Student: How can a nanobody grip a surface where oily side chains lie among charged ones?

Tutor: It has to cover the nonpolar parts without leaving buried charges unpartnered. That is the problem on this BRCT domain-containing protein from a Flavobacteriaceae bacterium. The structures here are models, so every effect on binding is a prediction and not a measurement.

Student: The target sequence is: MNTKESLQGKAIVISGVFEKYSRKELKAIIGEGGGKASSSISKNTSFILAGDKMGPNKKLKAEELNIEMIGEEEFIKKYI

The starting nanobody is: QVQLQESGGGLVQAGGSLRLSCAASGTISRFDPMGWYRQAPGKQREWVAGILLDVFPKYADFVKGRFTISRDNAKNTVFLQMNSLKPEDTAVYYCNRYDRSTGRGEGPWGKGTQVTVSS

Here is the predicted structure of the unmutated complex.
Amino acid sequence: MNTKESLQGKAIVISGVFEKYSRKELKAIIGEGGGKASSSISKNTSFILAGDKMGPNKKLKAEELNIEMIGEEEFIKKYI
Amino acid sequence: QVQLQESGGGLVQAGGSLRLSCAASGTISRFDPMGWYRQAPGKQREWVAGILLDVFPKYADFVKGRFTISRDNAKNTVFLQMNSLKPEDTAVYYCNRYDRSTGRGEGPWGKGTQVTVSS
């Protein structure tokens, strides 16, 4: 059984630099899956797709709002 | 398991055109990057083109301008429109999902489809 998780209805913030996909490609993948790529972290954010060099201010806000951060490899494994 | 079925090959004269199709089933999703490869007798299999979703195509230098990759995500089908064919394009053509960081095909290979270009 394929157990890939769904992007449907997920609000995802993309932050940082990635190895396999560009930010434009990741945004398109999220949209194709029924999710929304957001520019700002809010309490409605499902998770942050975090690459290298994510800024400290976004990291702090994610911690304050208890928002999960996942990396490119985990994102690919779970959703793609 | 991944199942791949290539079709659309044949014999054409130089300068002609063919459209290859790749039907994918099993665990291949619309999010998997898909590519075309080819293998001529006595040569290593080489990447020809790749596509992510239906909007991000890429091509090997040797086919630039002559081939167009496309994808119907709803039917999980990938196409290769080959124009201005040359005898050196003669090969068995394969599709597969691939690792975007290495360019290497990641699954069991299908039987491929033979393209033969006569001069």

Where do they meet?

Tutor: Numbering runs sequentially along each chain, with no antibody scheme. The nanobody's CDR1 and CDR2 loops cover a helical face of the target carrying Glu25, Ala28, Ile29 and Glu32, while CDR3 reaches target loop residues Lys20 and Tyr21. Each mutant is compared with the parent sequence, the best design so far.

Student: What happens with Phe31 to Leu and Asp32 to Gln, in CDR1?

Tutor: This mutant is predicted to bind better and becomes the parent sequence. Leu31 touches the same target residues as Phe did: Ile29, Glu32, Gly33 and Ile80. Gln32, like Asp, only grazes target Ile80. Leucine may fit this largely nonpolar patch more easily, or removing a negative charge may help. The gain comes despite Leu53 leaving target Ile29 and Arg100 losing a hydrogen bond to the target's Lys20 backbone.

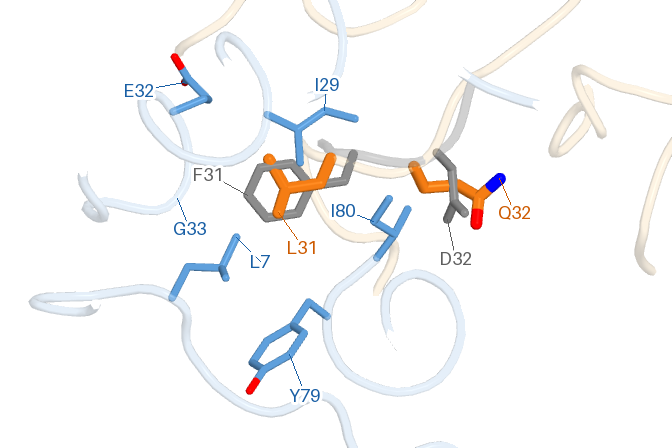
Phe31 to Leu and Asp32 to Gln near target Ile29, Glu32 and Ile80, with old side chains gray, new ones orange and target residues blue. Dashes in these pictures mark polar contacts in a single prediction; a bond that most other predictions lack is treated as absent in the text.

Student: And Leu31 to Val, Pro33 to Ser and Leu52 to Phe?

Tutor: Predicted binding is far worse, and no reliable pose emerges. In the parent, Pro33 rests against target Tyr21, and CDR2's Leu52 against target Tyr21, Glu25 and Ile29. Shortening Leu31, making position 33 polar and enlarging Leu52 could each spoil the nonpolar fit.

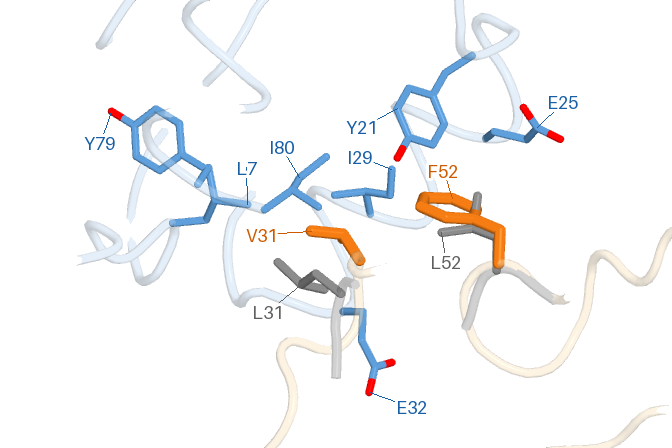
Leu31 to Val and Leu52 to Phe, laid onto the parent's pose near target Tyr21, Ile29 and Ile80.

Student: What about Leu31 to Phe, with Asp99 to Ser and Thr102 to Gly in CDR3?

Tutor: It is predicted to bind worse. Phe31 keeps leucine's partners, and position 102 has no steady contact either way. But Ser99 cannot replace Asp99's salt bridge to target Lys20, and Arg30 loses its own to target Glu32. Weaker charge pairing is a plausible cause.

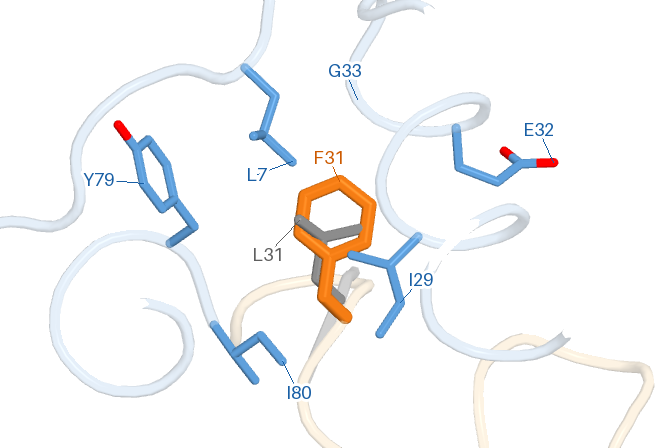
Leu31 to Phe beside target Ile29, Glu32, Gly33 and Ile80.

Student: How do Asp54 to Thr, Tyr98 to Ser and Gly105 to Ala fare?

Tutor: Together they are predicted to bind better, so all three enter the parent sequence. None of these positions, in CDR2 and CDR3, holds a steady target contact before or after, so contacts don't explain the gain.

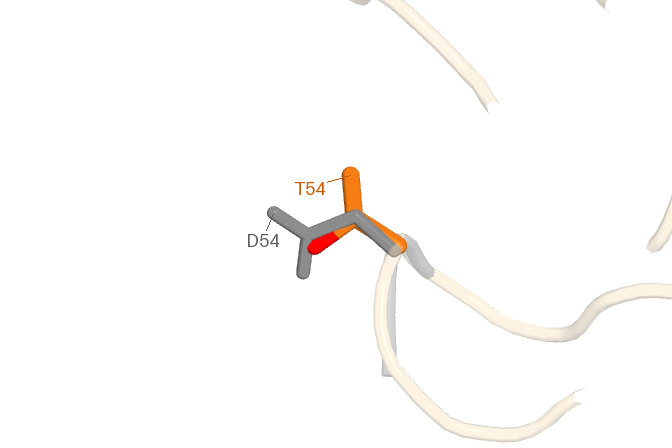
Asp54 to Thr, with no target residue close enough to be drawn.

Student: Suppose we take Arg30 to Trp and Asp99 to Gly.

Tutor: That mutant is predicted to bind far worse. The salt bridges from Arg30 to target Glu32 and from Asp99 to target Lys20 both vanish, and neither replacement finds a steady partner. Ser101 also leaves target Lys20. Two loops seem to lose their hold at once.

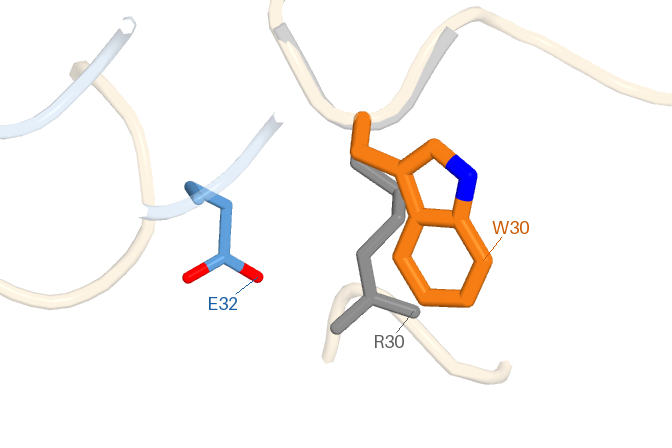
Arg30 to Trp near target Glu32.

Student: What of Leu31 to Phe with Ser101 to Pro?

Tutor: Worse binding is predicted. Phe31 adds target Gly33 to the current leucine's contacts, while Pro101 meets target Tyr21 instead of Lys20. Proline restricts the backbone and may reshape CDR3, but either edit could be responsible.

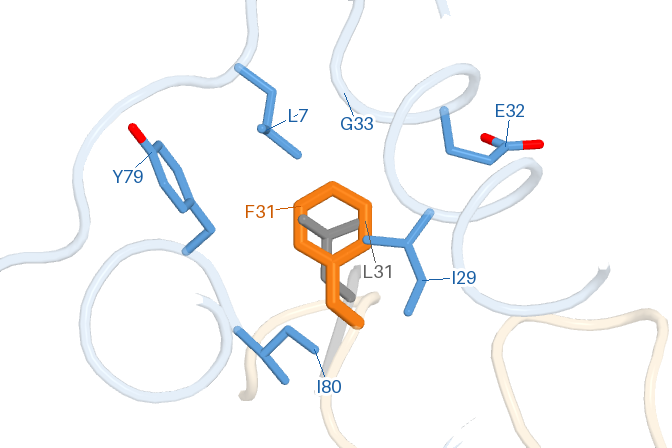
Leu31 to Phe near target Ile29, Gly33 and Ile80.

Student: And Arg30 to Ser alone?

Tutor: Predicted binding is essentially unchanged, and the parent keeps Arg30. Serine still touches target Glu32, with its hydroxyl presumably supplying the hydrogen bond that replaces the salt bridge. A positive charge therefore seems optional here.

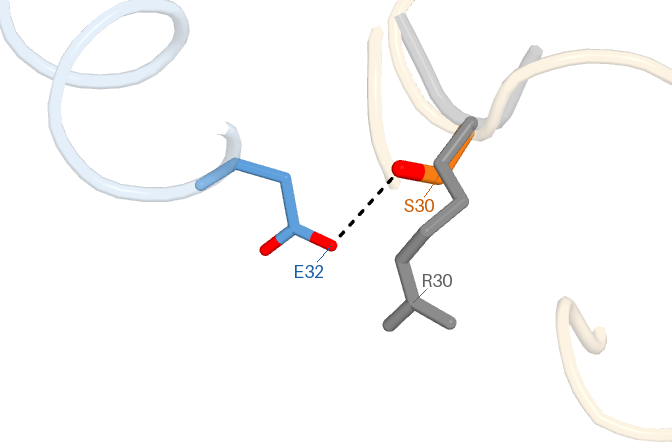
Arg30 to Ser beside target Glu32.

Student: What comes of Leu31 to Phe, Gln32 to Ile and Ser98 to Pro?

Tutor: The mutant is predicted to bind worse. Phe31 again adds target Gly33, Ile32 only brushes target Ile80, and Pro98 stays off the target. Arg100 even gains contact with target Lys20, so lost contacts cannot account for this.

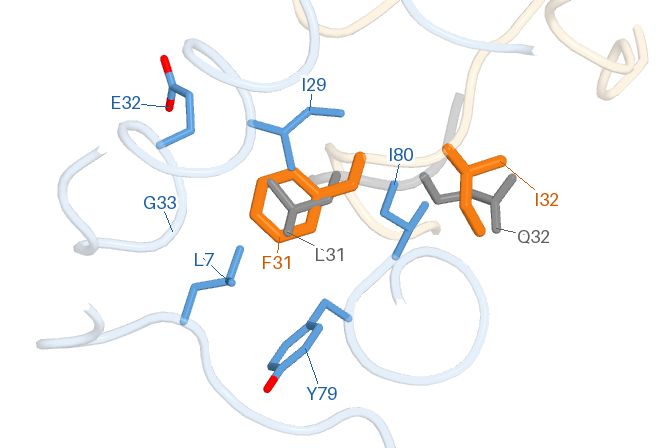
Leu31 to Phe and Gln32 to Ile near target Ile29, Glu32 and Ile80.

Student: How about Leu31 to Phe with Ser101 to Leu?

Tutor: This too is predicted to bind worse. Leu101 keeps serine's contact with target Lys20, and Phe31 reaches target Gly33. Every return to Phe31 has accompanied a decline, which suggests that leucine suits the patch better, though no mutant isolates that edit.

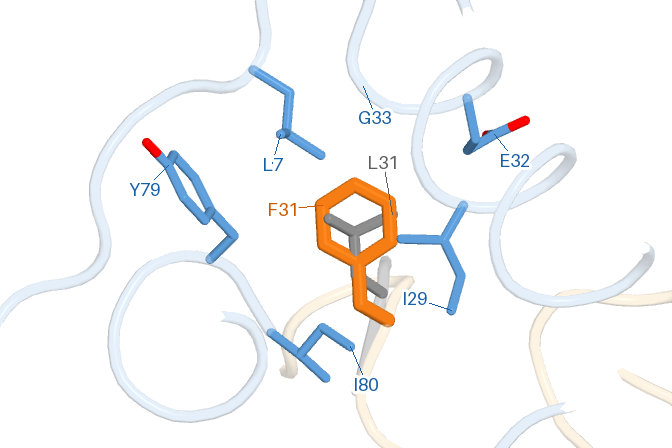
Leu31 to Phe among target Leu7, Ile29, Tyr79 and Ile80.

Student: What do Gln32 to Asp, Leu52 to Ile and Arg100 to Tyr do?

Tutor: They make predicted binding far worse. Tyr100 still lies against target Tyr21 but cannot form arginine's salt bridge to target Glu25. Ile52 loses target Ile29, and Asp32 still just skims target Ile80. Leu31 loses both target isoleucines, although Pro33 picks up Ile80. Charge pairing and nonpolar packing appear to suffer together.

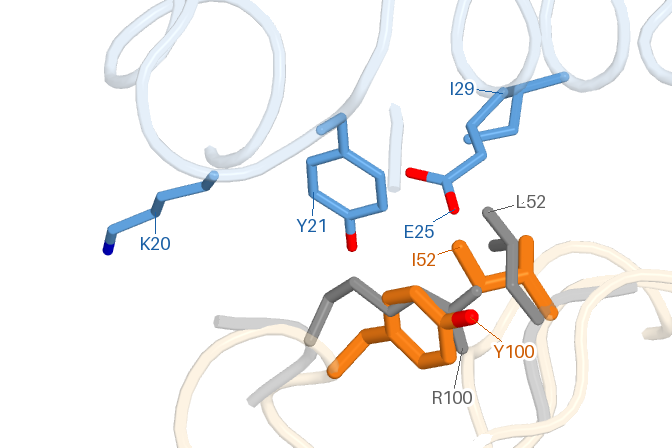
Leu52 to Ile and Arg100 to Tyr near target Tyr21, Glu25 and Ile29.

Student: And Arg30 to Ala, Leu53 to Tyr and Asp99 to Glu?

Tutor: This one is predicted to bind far worse, with no trustworthy placement on the target. Alanine has no polar group for target Glu32, tyrosine may be too bulky where Leu53 lay along the helix by target Ala28, and glutamate's extra length may misplace the charge facing target Lys20. These remain guesses.

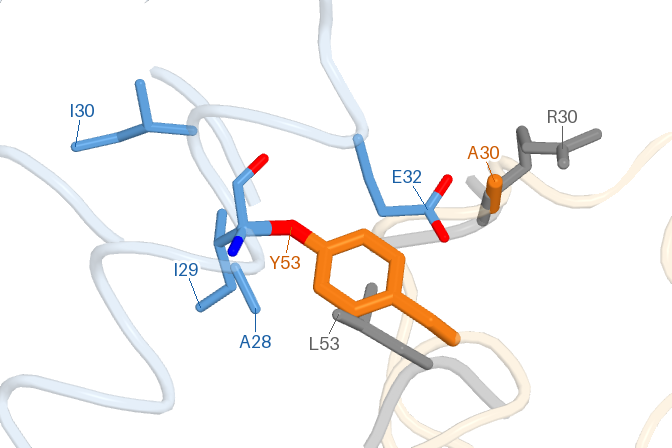
Leu53 to Tyr and Arg30 to Ala near target Ala28, Ile29 and Glu32.

Student: What about Ile28 to Thr, in CDR1?

Tutor: It is predicted to bind better, and Thr28 joins the parent sequence. The credit belongs to this single edit, yet neither side chain steadily touches the target. Perhaps a smaller, polar residue favors a useful loop shape, but the contacts offer no explanation.

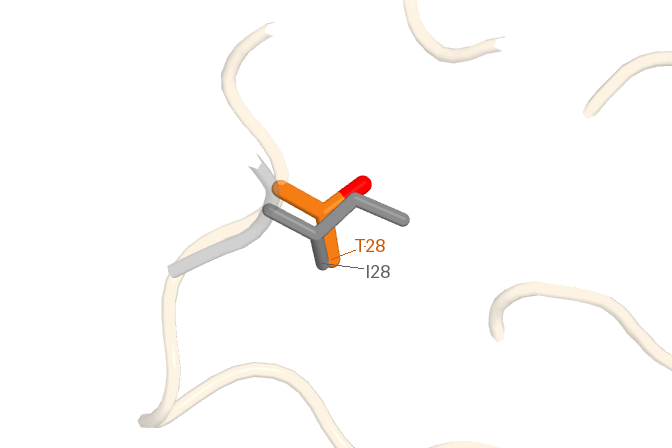
Ile28 to Thr, with no target residue near enough to show.

Student: How does Thr27 to Val with Pro33 to Met turn out?

Tutor: The prediction is far worse binding. Val27 loses threonine's faint touch on target Met1, and Met33 loses proline's contact with target Tyr21. New contacts from Leu31, Gln32 and Leu53 don't compensate. Proline's rigid ring may both shape CDR1 and fit against the tyrosine, though Val27 could share the blame.

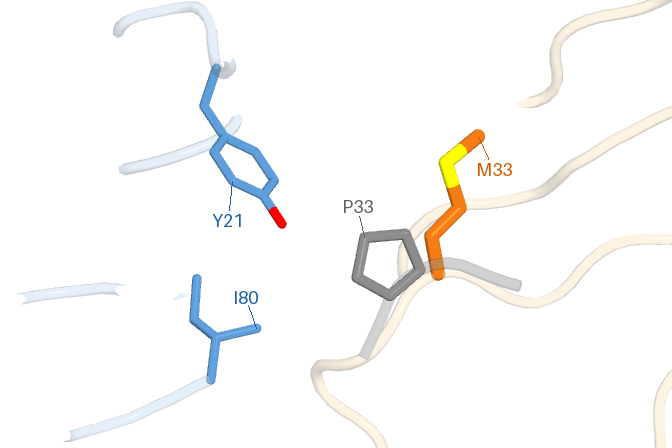
Pro33 to Met near target Tyr21 and Ile80.

Student: And Leu52 to Ile by itself?

Tutor: Even this isomer is predicted to bind worse. Ile52 still meets target Tyr21, Glu25 and Ile29, but its neighbors adjust: Leu31 trades target Ile80 for Gly33, and Leu53 gains target Ile29. Branching closer to the backbone probably alters the fit, so shape seems to matter as well as oiliness.

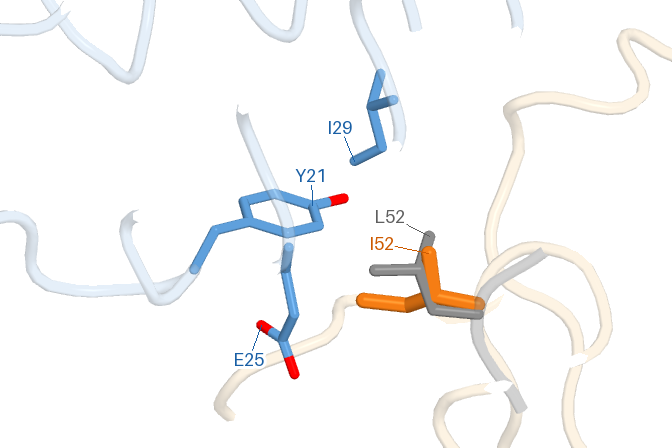
Leu52 to Ile against target Tyr21, Glu25 and Ile29.

Student: What happens with Leu31 to Ile, Phe56 to Pro and Arg100 to Glu?

Tutor: Predicted binding becomes far worse, and the pose is uncertain. In the parent, Phe56 of CDR2 covers target Lys24, Glu25 and Ala28, an area proline could hardly span. Glu100 would face target Glu25 with a like charge, and Ile31 changes the branching beside target Ile29. Any of these could contribute.

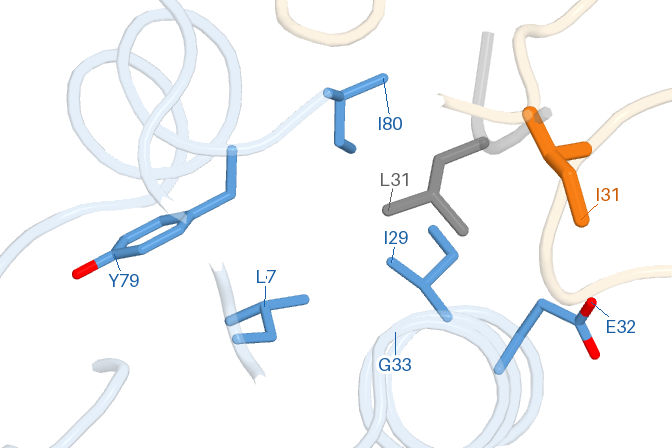
Leu31 to Ile, laid onto the parent's pose near target Ile29, Glu32 and Ile80.

Student: Consider Arg30 to Ser, Leu53 to Val and Ser101 to Asn.

Tutor: The combination is predicted to bind worse. This time Ser30 has no steady hold on target Glu32, which hydrogen-bonds to Thr54 instead. Val53 swaps target Ala28 for Ile29, and Asn101 hydrogen-bonds to the target's Lys20 backbone. Meanwhile Pro33 and Arg100 leave target Tyr21, and Leu31 leaves target Ile80. The new hydrogen bonds apparently don't repay the lost packing.

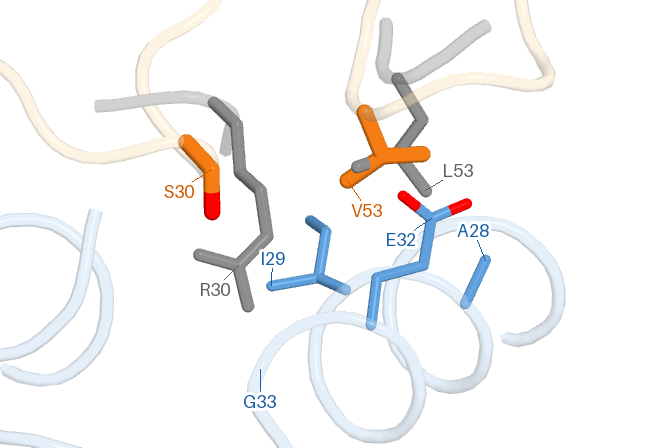
Leu53 to Val and Arg30 to Ser near target Ala28, Ile29 and Glu32.

Student: What about Leu52 to Met, Leu53 to Met and Arg100 to Leu?

Tutor: It is predicted to bind far worse, without a dependable pose. Flexible methionines may fit the target helix less snugly than the leucines, and Leu100 has no charge to pair with target Glu25.

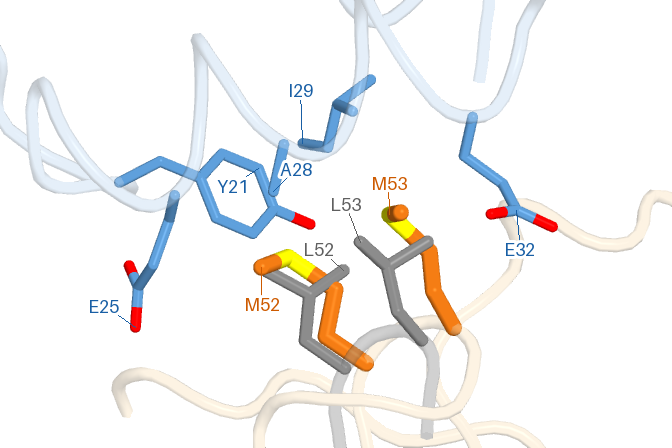
Leu52 to Met and Leu53 to Met near target Tyr21, Glu25, Ala28 and Ile29.

Student: And Leu52 to Tyr alone?

Tutor: That single edit gives far worse predicted binding and no convincing pose. The space leucine fills among target Tyr21, Glu25 and Ile29 probably cannot take a large ring. This also fits the earlier mutant carrying Phe52.

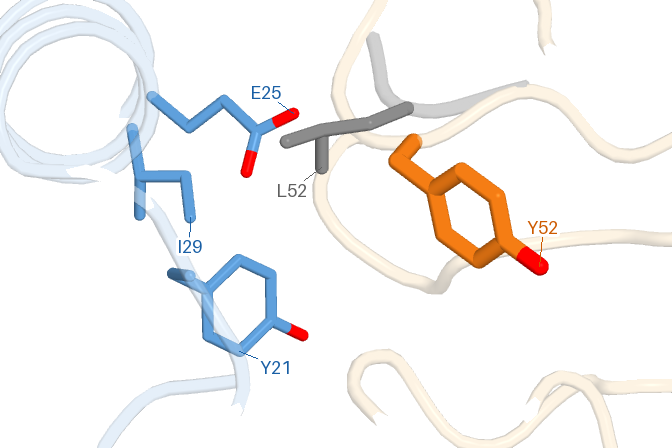
Leu52 to Tyr, laid onto the parent's pose beside target Tyr21, Glu25 and Ile29.

Student: What of Leu52 to Ala, Leu53 to Trp and Arg100 to Gln?

Tutor: Again the mutant is predicted to bind far worse, and its position is unresolved. Alanine would likely leave a gap by target Ile29, tryptophan may crowd target Ala28 and Glu32, and neutral glutamine cannot form a salt bridge with target Glu25.

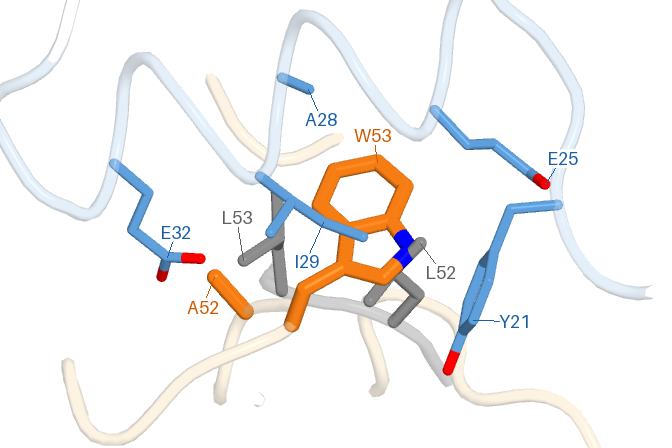
Leu53 to Trp and Leu52 to Ala near target Tyr21, Ala28, Ile29 and Glu32.

Student: Which design comes out best overall?

Tutor: The one carrying Ile28 to Thr, Phe31 to Leu, Asp32 to Gln, Asp54 to Thr, Tyr98 to Ser and Gly105 to Ala. It is predicted to bind far better than the start, with a confidently modeled interface.

Its sequence is: QVQLQESGGGLVQAGGSLRLSCAASGTTSRLQPMGWYRQAPGKQREWVAGILLTVFPKYADFVKGRFTISRDNAKNTVFLQMNSLKPEDTAVYYCNRSDRSTGRAEGPWGKGTQVTVSS

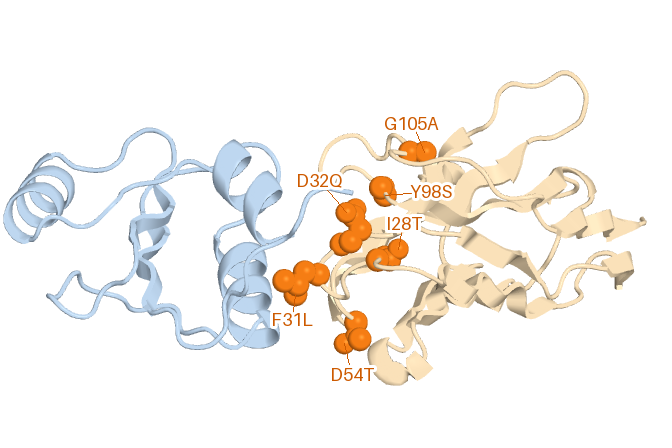
The final complex, with the target pale blue, the nanobody pale orange and side chains that differ from the start as orange spheres.

Student: So what does this target want from a binder?

Tutor: The predictions favor a closely fitted nonpolar center. The clearest case is Leu52 against target Tyr21, Glu25 and Ile29, where both isoleucine and tyrosine do worse on their own. Around it, Leu31 covers target Ile29 and Ile80, Pro33 meets target Tyr21, and Leu53 and Phe56 flank target Ala28, though evidence for these comes from combined edits.

They also favor complementary charges: Asp99 for target Lys20, with Ser101 alongside, and Arg100 for target Glu25. Position 30 suits a hydrogen-bond donor for target Glu32, with arginine or serine both serving. Positions without steady contacts are worth exploring, as Thr28 shows. Avoid large rings at 52 and probably at 31 and 53, and be wary of replacing Pro33 or removing the CDR3 charges.